Side-chain changes in a minibinder against UBC9

The starting design is a 64-residue minibinder that rests its first and third helices, a loop and its C-terminal tail against the SUMO-conjugating enzyme UBC9. All structures and binding outcomes here are computed, and none has been measured in an experiment.

Target sequence: MEERKSWRKDHPHGFVAKPMNMQDGTQNILSWECVVPGKEGTIWATARVPLTMTFTDDYPSKPPVCKFNLIPSTGKPLFHPNVYPSGKICLSLLDADKGWRPSLTIKQLLLGIQALLDDPNNSDPAQEEPYRIFANDRVRYERMVKAQVALLQG

Starting design: MSKKLTKEEEHRLMNLFMEKFVPKNQYEPNDELHEEILKELTPEEQKYYKRLYKSFKKIMAHMT

On the binder's first helix, Met14, Phe17 and Met18 gather around target Ile29, joined by Phe56 from helix 3. Binder Tyr27 reaches from the loop to target Lys18, Pro19 and Trp32. Binder Ile59, Met60 and Met63 also meet that tryptophan, while the main chain of His62 and Met63 hydrogen-bonds to that of target Ile106 and Lys107. Each step mutates the binder and is judged against the working design, the best variant up to that point.

Step 1. Met18→Arg with Thr64→Asn is predicted to be tolerated, leaving binding about the same. Arg18 gives up the methionine's contacts with target Pro19 and Ile29 for one with Met22, and binder Phe56 also leaves Ile29. In the tail, Asn64 trades packing against target Trp7 for hydrogen bonds to the backbone of Lys5 and Asp10. Polar gains may offset hydrophobic losses, and neither mutation is kept.

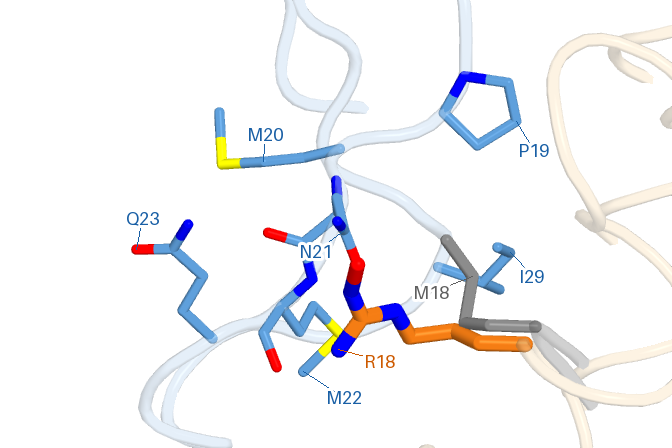
Met18→Arg near target Pro19, Met22 and Ile29, with the old side chain in gray, the new one in orange and target residues in blue. In every panel, a dashed line is a polar contact in that particular model; the text counts only contacts that most of the models share.

Step 2. His11→Asp, Tyr27→Phe and Thr64→Arg give a variant predicted to bind worse, and it is set aside. No reliable pose emerges, so only the old contacts offer clues. Phenylalanine lacks the hydroxyl with which Tyr27 probably bonds to the backbone of target Ala17. The other mutations put charges where His11 grazes target Asp24 and where Thr64 meets target Trp7, so any of the three could contribute.

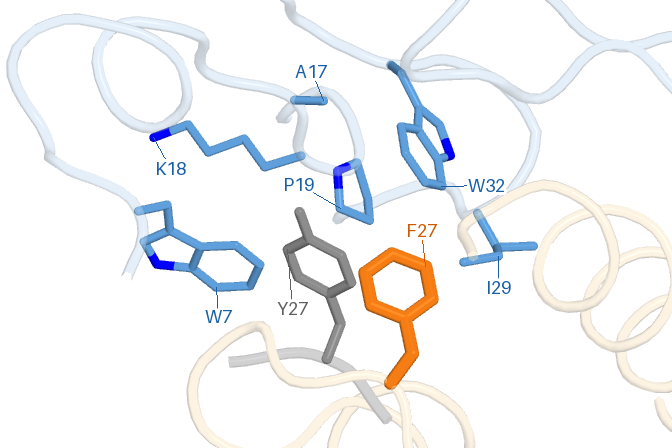
Tyr27→Phe beside target Ala17, Lys18, Pro19 and Trp32.

Step 3. Leu52→Ala and Ile59→Met, both in helix 3, are predicted to destabilize the complex and are dropped. Leu52 only brushes target Ile29, whereas Ile59 sits among the rings of target Trp32, Phe55 and Tyr59. A flexible methionine may fill that site less well than a branched isoleucine, but the variant's placement is uncertain and the alanine may share the blame.

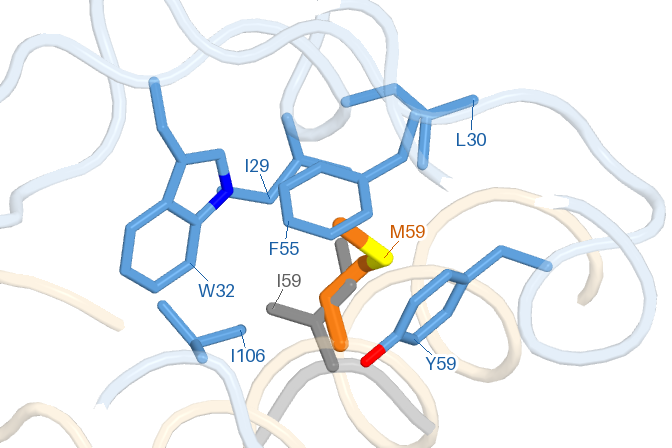
Ile59→Met among target Trp32, Phe55 and Tyr59, with the variant laid onto the earlier design's pose.

Step 4. The combination of Met18→Ile, His62→Val and Thr64→Ile is predicted to be damaging and is not retained. In the working design, His62 lies against target Tyr59 and Pro60 and bonds to the backbone of Pro102. Valine has neither a ring nor a polar side-chain atom, and Ile18 may fit target Pro19 and Ile29 less easily than methionine. Without a dependable model of the variant, both explanations are inferences.

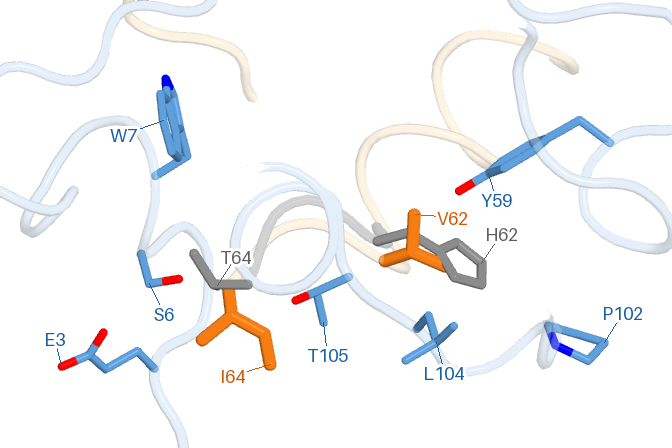
His62→Val and Thr64→Ile near target Trp7, Tyr59 and Pro102.

Step 5. With Ile59→Phe alone, the design is predicted to bind worse, so isoleucine stays. An aromatic residue might seem a natural partner for target Trp32, Phe55 and Tyr59, yet the variant finds no convincing position. The space among those rings probably suits a compact aliphatic group better than another rigid ring.

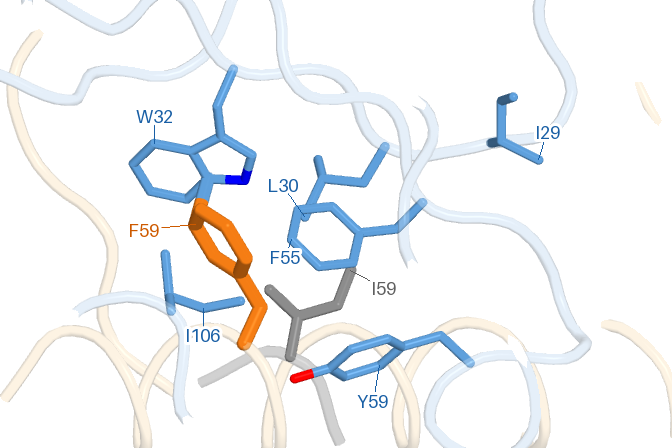
Ile59→Phe with target Trp32, Phe55, Tyr59 and Ile106.

Step 6. His11→Gln and Met14→Phe, both in helix 1, are predicted to be advantageous and enter the working design. Gln11 hydrogen-bonds to target Gln23, whereas histidine hardly reached the surface. Phe14 leaves target Asn28 and Ile29 for Met20, Asn21, Met22 and Leu30. The binder shifts: its Phe56 moves onto target Pro19 and Trp32, and its Lys58 bonds to the backbone of target Tyr59. Meanwhile, binder Phe17 and Phe56 lose target Ile29, and His62 loses its bond to target Pro102. Neither mutation can be credited alone.

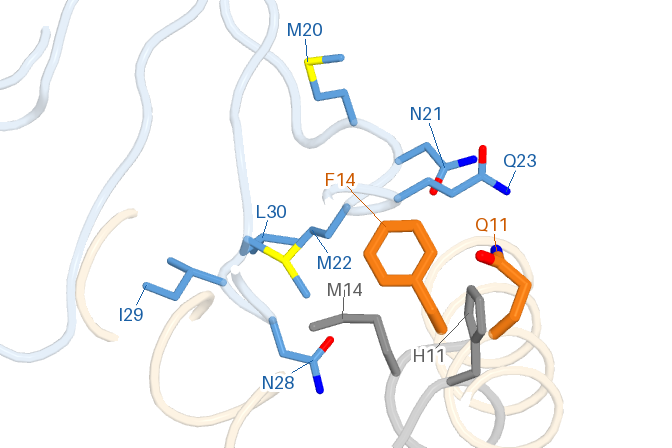
Met14→Phe and His11→Gln near target Met20, Met22, Gln23 and Ile29.

Step 7. Gln26→Asp, Lys58→Ile and Met63→Ser are predicted to be severely damaging and are discarded. The variant cannot be placed reliably. Serine is probably too small and polar to replace Met63 against target Trp7, Trp32 and Ile106, and isoleucine cannot supply the hydrogen bond from Lys58 to target Tyr59. Gln26, which only skims target Arg8, has less contact to lose.

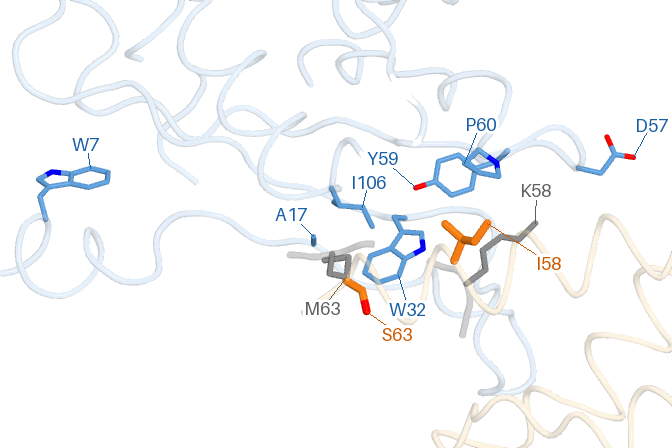
Met63→Ser and Lys58→Ile with target Trp7, Trp32, Tyr59 and Ile106.

Step 8. A variant carrying Gln11→Asn, Tyr48→Gln and Thr64→Trp is predicted to bind far worse, and the working design stands. No clear binding mode is found. Asn11 may be too short to reach target Gln23, and Gln48 removes a helix 3 tyrosine that both touches and hydrogen-bonds to target Asn28. Tryptophan may also crowd the tail's place beside target Trp7 and Lys107.

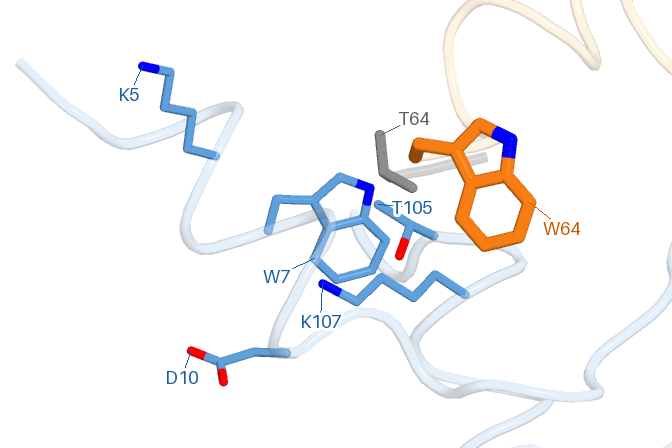
Thr64→Trp beside target Trp7, Asp10 and Lys107.

Step 9. Met18→Val, Arg51→Tyr and Ile59→Leu are predicted to destabilize the complex greatly, so none is kept. Valine shortens the side chain lying on target Pro19, and tyrosine removes a positive charge near target Asp57. Leucine keeps the volume of Ile59 but moves its branch point, which could matter among the target's aromatic rings. The modelled pose is too uncertain to distinguish these causes.

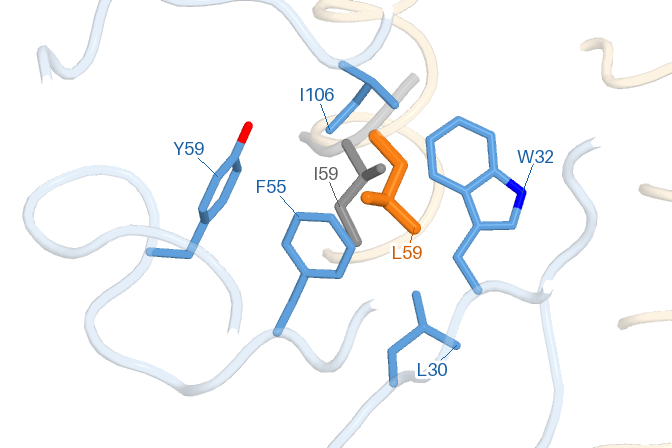
Ile59→Leu among target Trp32, Phe55 and Tyr59.

Step 10. His62→Glu by itself is predicted to be highly damaging, and histidine remains. Its ring rests on target Tyr59 while its main chain bonds to target Ile106. Glutamate could in principle keep the main-chain bond, but the variant yields no trustworthy complex. The likely cost is the missing ring, the added negative charge, or both.

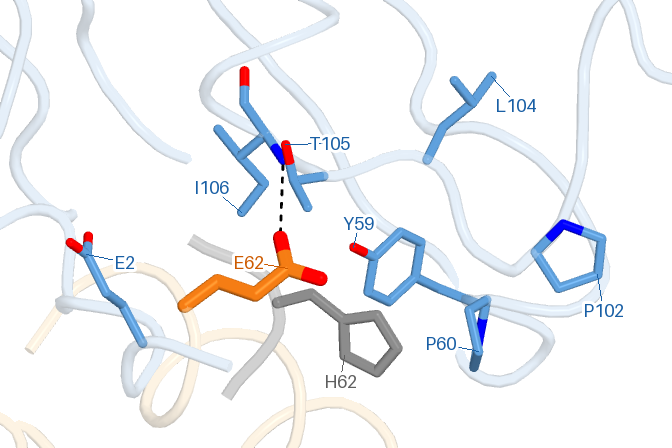
His62→Glu near target Tyr59, Pro60, Pro102 and Ile106.

Step 11. Together, Val22→Trp, Ala61→Tyr and His62→Tyr are predicted to make binding far worse and are rejected. All add bulk: at the loop's contact with target Pro19, at a helix position with no steady partner, and at the histidine's site on target Tyr59. Crowding is plausible, though no settled pose is available to show it.

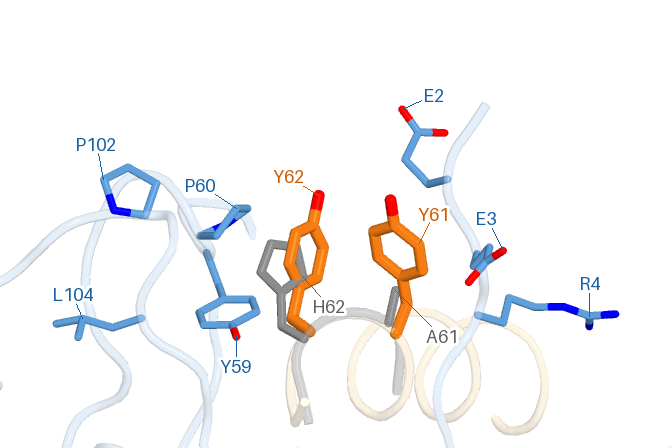
His62→Tyr and Ala61→Tyr near target Arg4, Tyr59, Pro60 and Pro102.

Step 12. The single loop mutation Asn25→Ser is predicted to destabilize the complex sharply and is not carried forward. Asn25 has no lasting contact with the target and the variant has no reliable pose, so the contacts do not explain this result. An effect on the loop's own shape is one possibility.

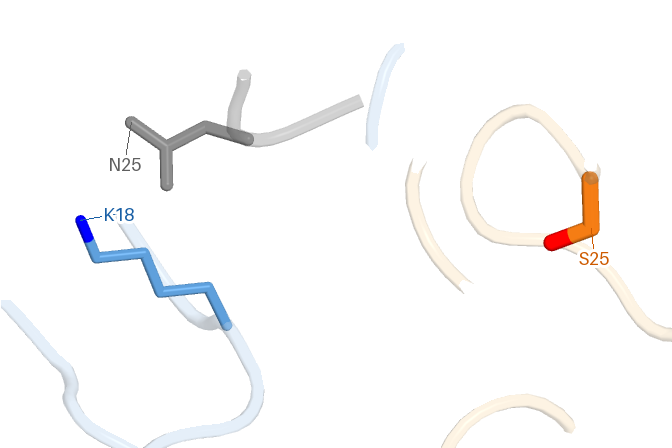
Asn25→Ser near target Lys18, with the variant laid onto the earlier design's pose.

Step 13. Phe14→Met, Lys24→Gly and Asn25→Asp are predicted to be strongly advantageous and give the new working design. Asp25 forms a salt bridge with target Lys18, which neutral asparagine could not. Gly24 scarcely touches target Asn21, but it removes a positive charge and may let the loop turn more freely. The pose shifts again, with Met14 back on target Asn28 and Ile29. Binder Phe17 regains Ile29, Met18 meets target Asn21, and Gln11 bonds to the backbone of target Gln27. The contacts that Phe56 and Lys58 gained in step 6 disappear. The salt bridge is an attractive explanation, although the mutations are not tested separately.

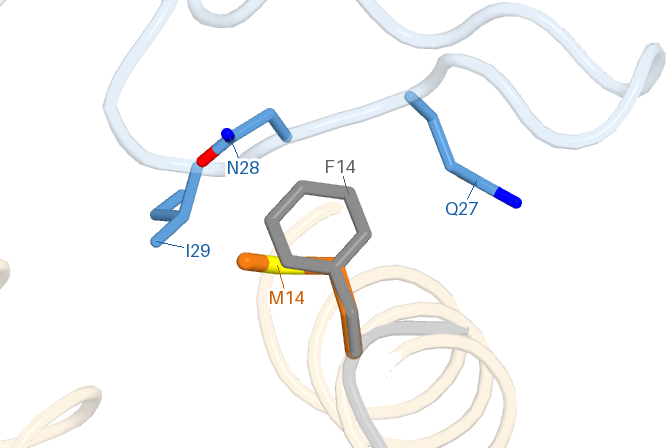
Phe14→Met beside target Gln27, Asn28 and Ile29, with the old binder laid onto the new pose.

Step 14. With Met18→Lys, Tyr27→Phe and Thr64→Asn, binding is predicted to be worse, and the working design is unchanged. Binder Lys18 hydrogen-bonds to target Gln27 but loses the methionine's packing on Asn21 and Ile29. Phe27 still lies against target Lys18, Pro19 and Trp32, without the bond to Ala17. Hydrogen bonds from binder Gln11 and Val22 also go. Asn64 exchanges target Trp7 for a bond to the backbone of Asp10, apparently too little to make up for these losses.

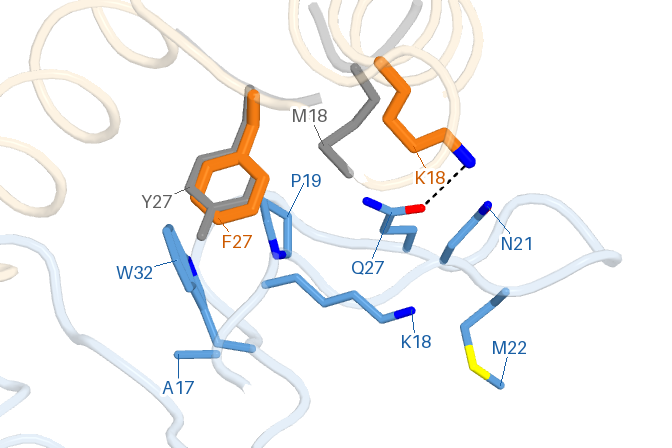
Tyr27→Phe and Met18→Lys with target Ala17, Pro19, Gln27 and Trp32.

Step 15. Glu28→Asp with Leu52→Ile is predicted to be very damaging, and both are dropped. Glu28 in the loop forms a salt bridge with target Arg4. The shorter aspartate still touches Arg4, but loses the bridge and lies near the like charge of target Glu2. Ile52 retains little of the leucine's contact with target Ile29. The binder shifts, its loop gaining contacts with target Arg4 and Trp7 as Phe17, Met18 and Val22 lose packing on target Ile29, Asn21 and Pro19, respectively. Even conservative mutations can rearrange a modelled interface.

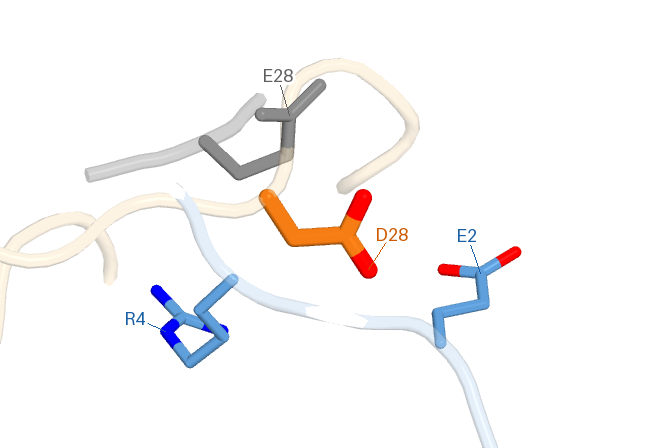
Glu28→Asp near target Glu2 and Arg4, with the old binder laid onto the new pose.

Step 16. Thr64→Asn on its own is predicted to stabilize the complex and joins the working design. The terminal residue gives up packing against target Trp7 and hydrogen-bonds to the backbone of Asp10, suggesting that an amide suits this edge of the site. This result also implies that the loss in step 14 comes from Met18→Lys, Tyr27→Phe or both.

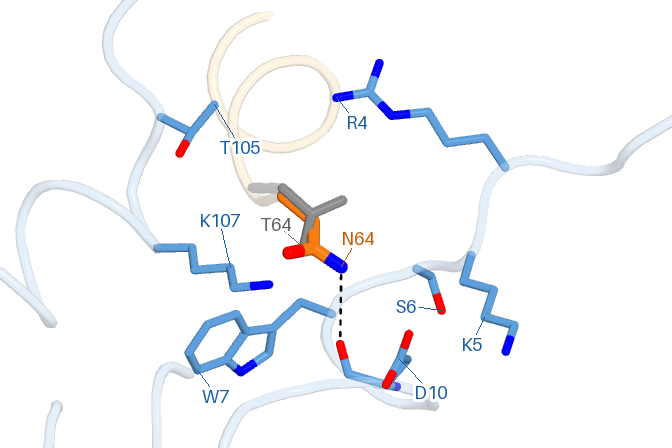
Thr64→Asn beside target Lys5, Trp7 and Asp10.

Step 17. Met18→Phe, Tyr27→Glu and Asn64→Glu produce a variant predicted to bind far worse, which is not kept. Phe18 packs broadly, including on target Pro19 and Ile29, and Glu64 replaces the Asp10 bond with a hydrogen bond to target Ser6 and a salt bridge to Lys107. Glu27 keeps target Pro19 and bonds through its backbone to Arg8, but loses the tyrosine's contacts with Ala17, Lys18 and Trp32. Binder Val22 also loses its bond to target Asn21. Removing the tyrosine probably outweighs the new contacts, though this step does not isolate it.

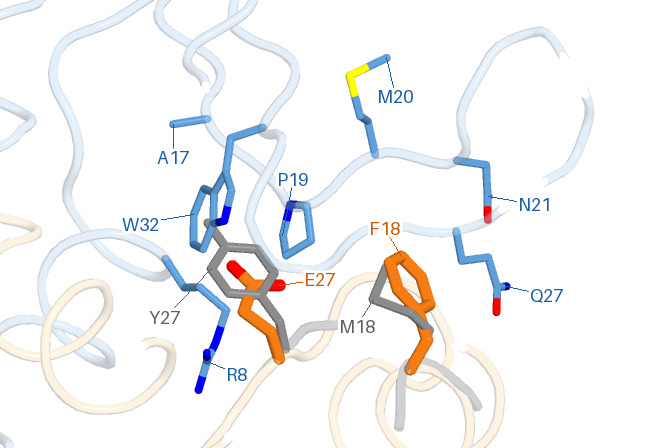
Met18→Phe and Tyr27→Glu with target Arg8, Ala17, Pro19 and Trp32.

The best design overall is that of step 16, which is predicted to bind far better than the start. It carries His11→Gln, Lys24→Gly, Asn25→Asp and Thr64→Asn, and its interface is modelled with confidence.

Final design: MSKKLTKEEEQRLMNLFMEKFVPGDQYEPNDELHEEILKELTPEEQKYYKRLYKSFKKIMAHMN

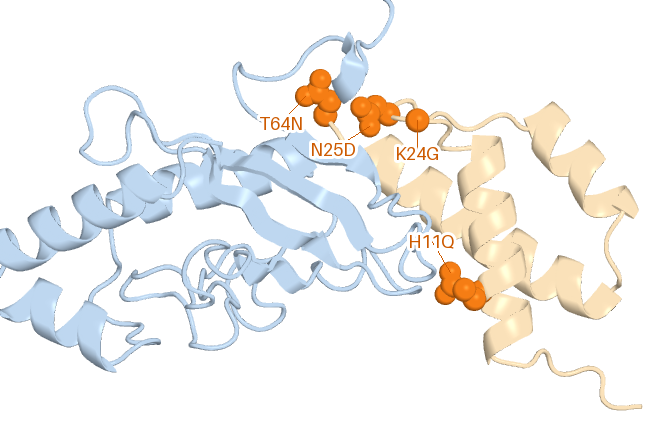
The whole final complex, with the target in pale blue, the binder in pale orange and the side chains that differ from the start as orange spheres.

Against this face of UBC9, the predictions favor a closely fitted hydrophobic center. Binder Met14, Phe17, Met18 and Phe56 surround target Ile29, while Ile59, Met60 and Met63 cover target Trp32. Single mutations support isoleucine over phenylalanine at binder position 59 and histidine over glutamate at 62. Tyrosine appears preferable at 27, where it offers both a ring and a hydroxyl, though that evidence comes from combined mutations.

Around this center, the predictions favor polar side chains that reach a partner: Asn64 for the backbone of target Asp10 and, less certainly, Gln11 for the backbone of target Gln27 and Asp25, next to Gly24, for target Lys18. They disfavor serine at binder position 25, as well as combinations that add bulk at 22, 61 and 62, shorten Met63 or Glu28, or replace Ile59 with methionine or leucine.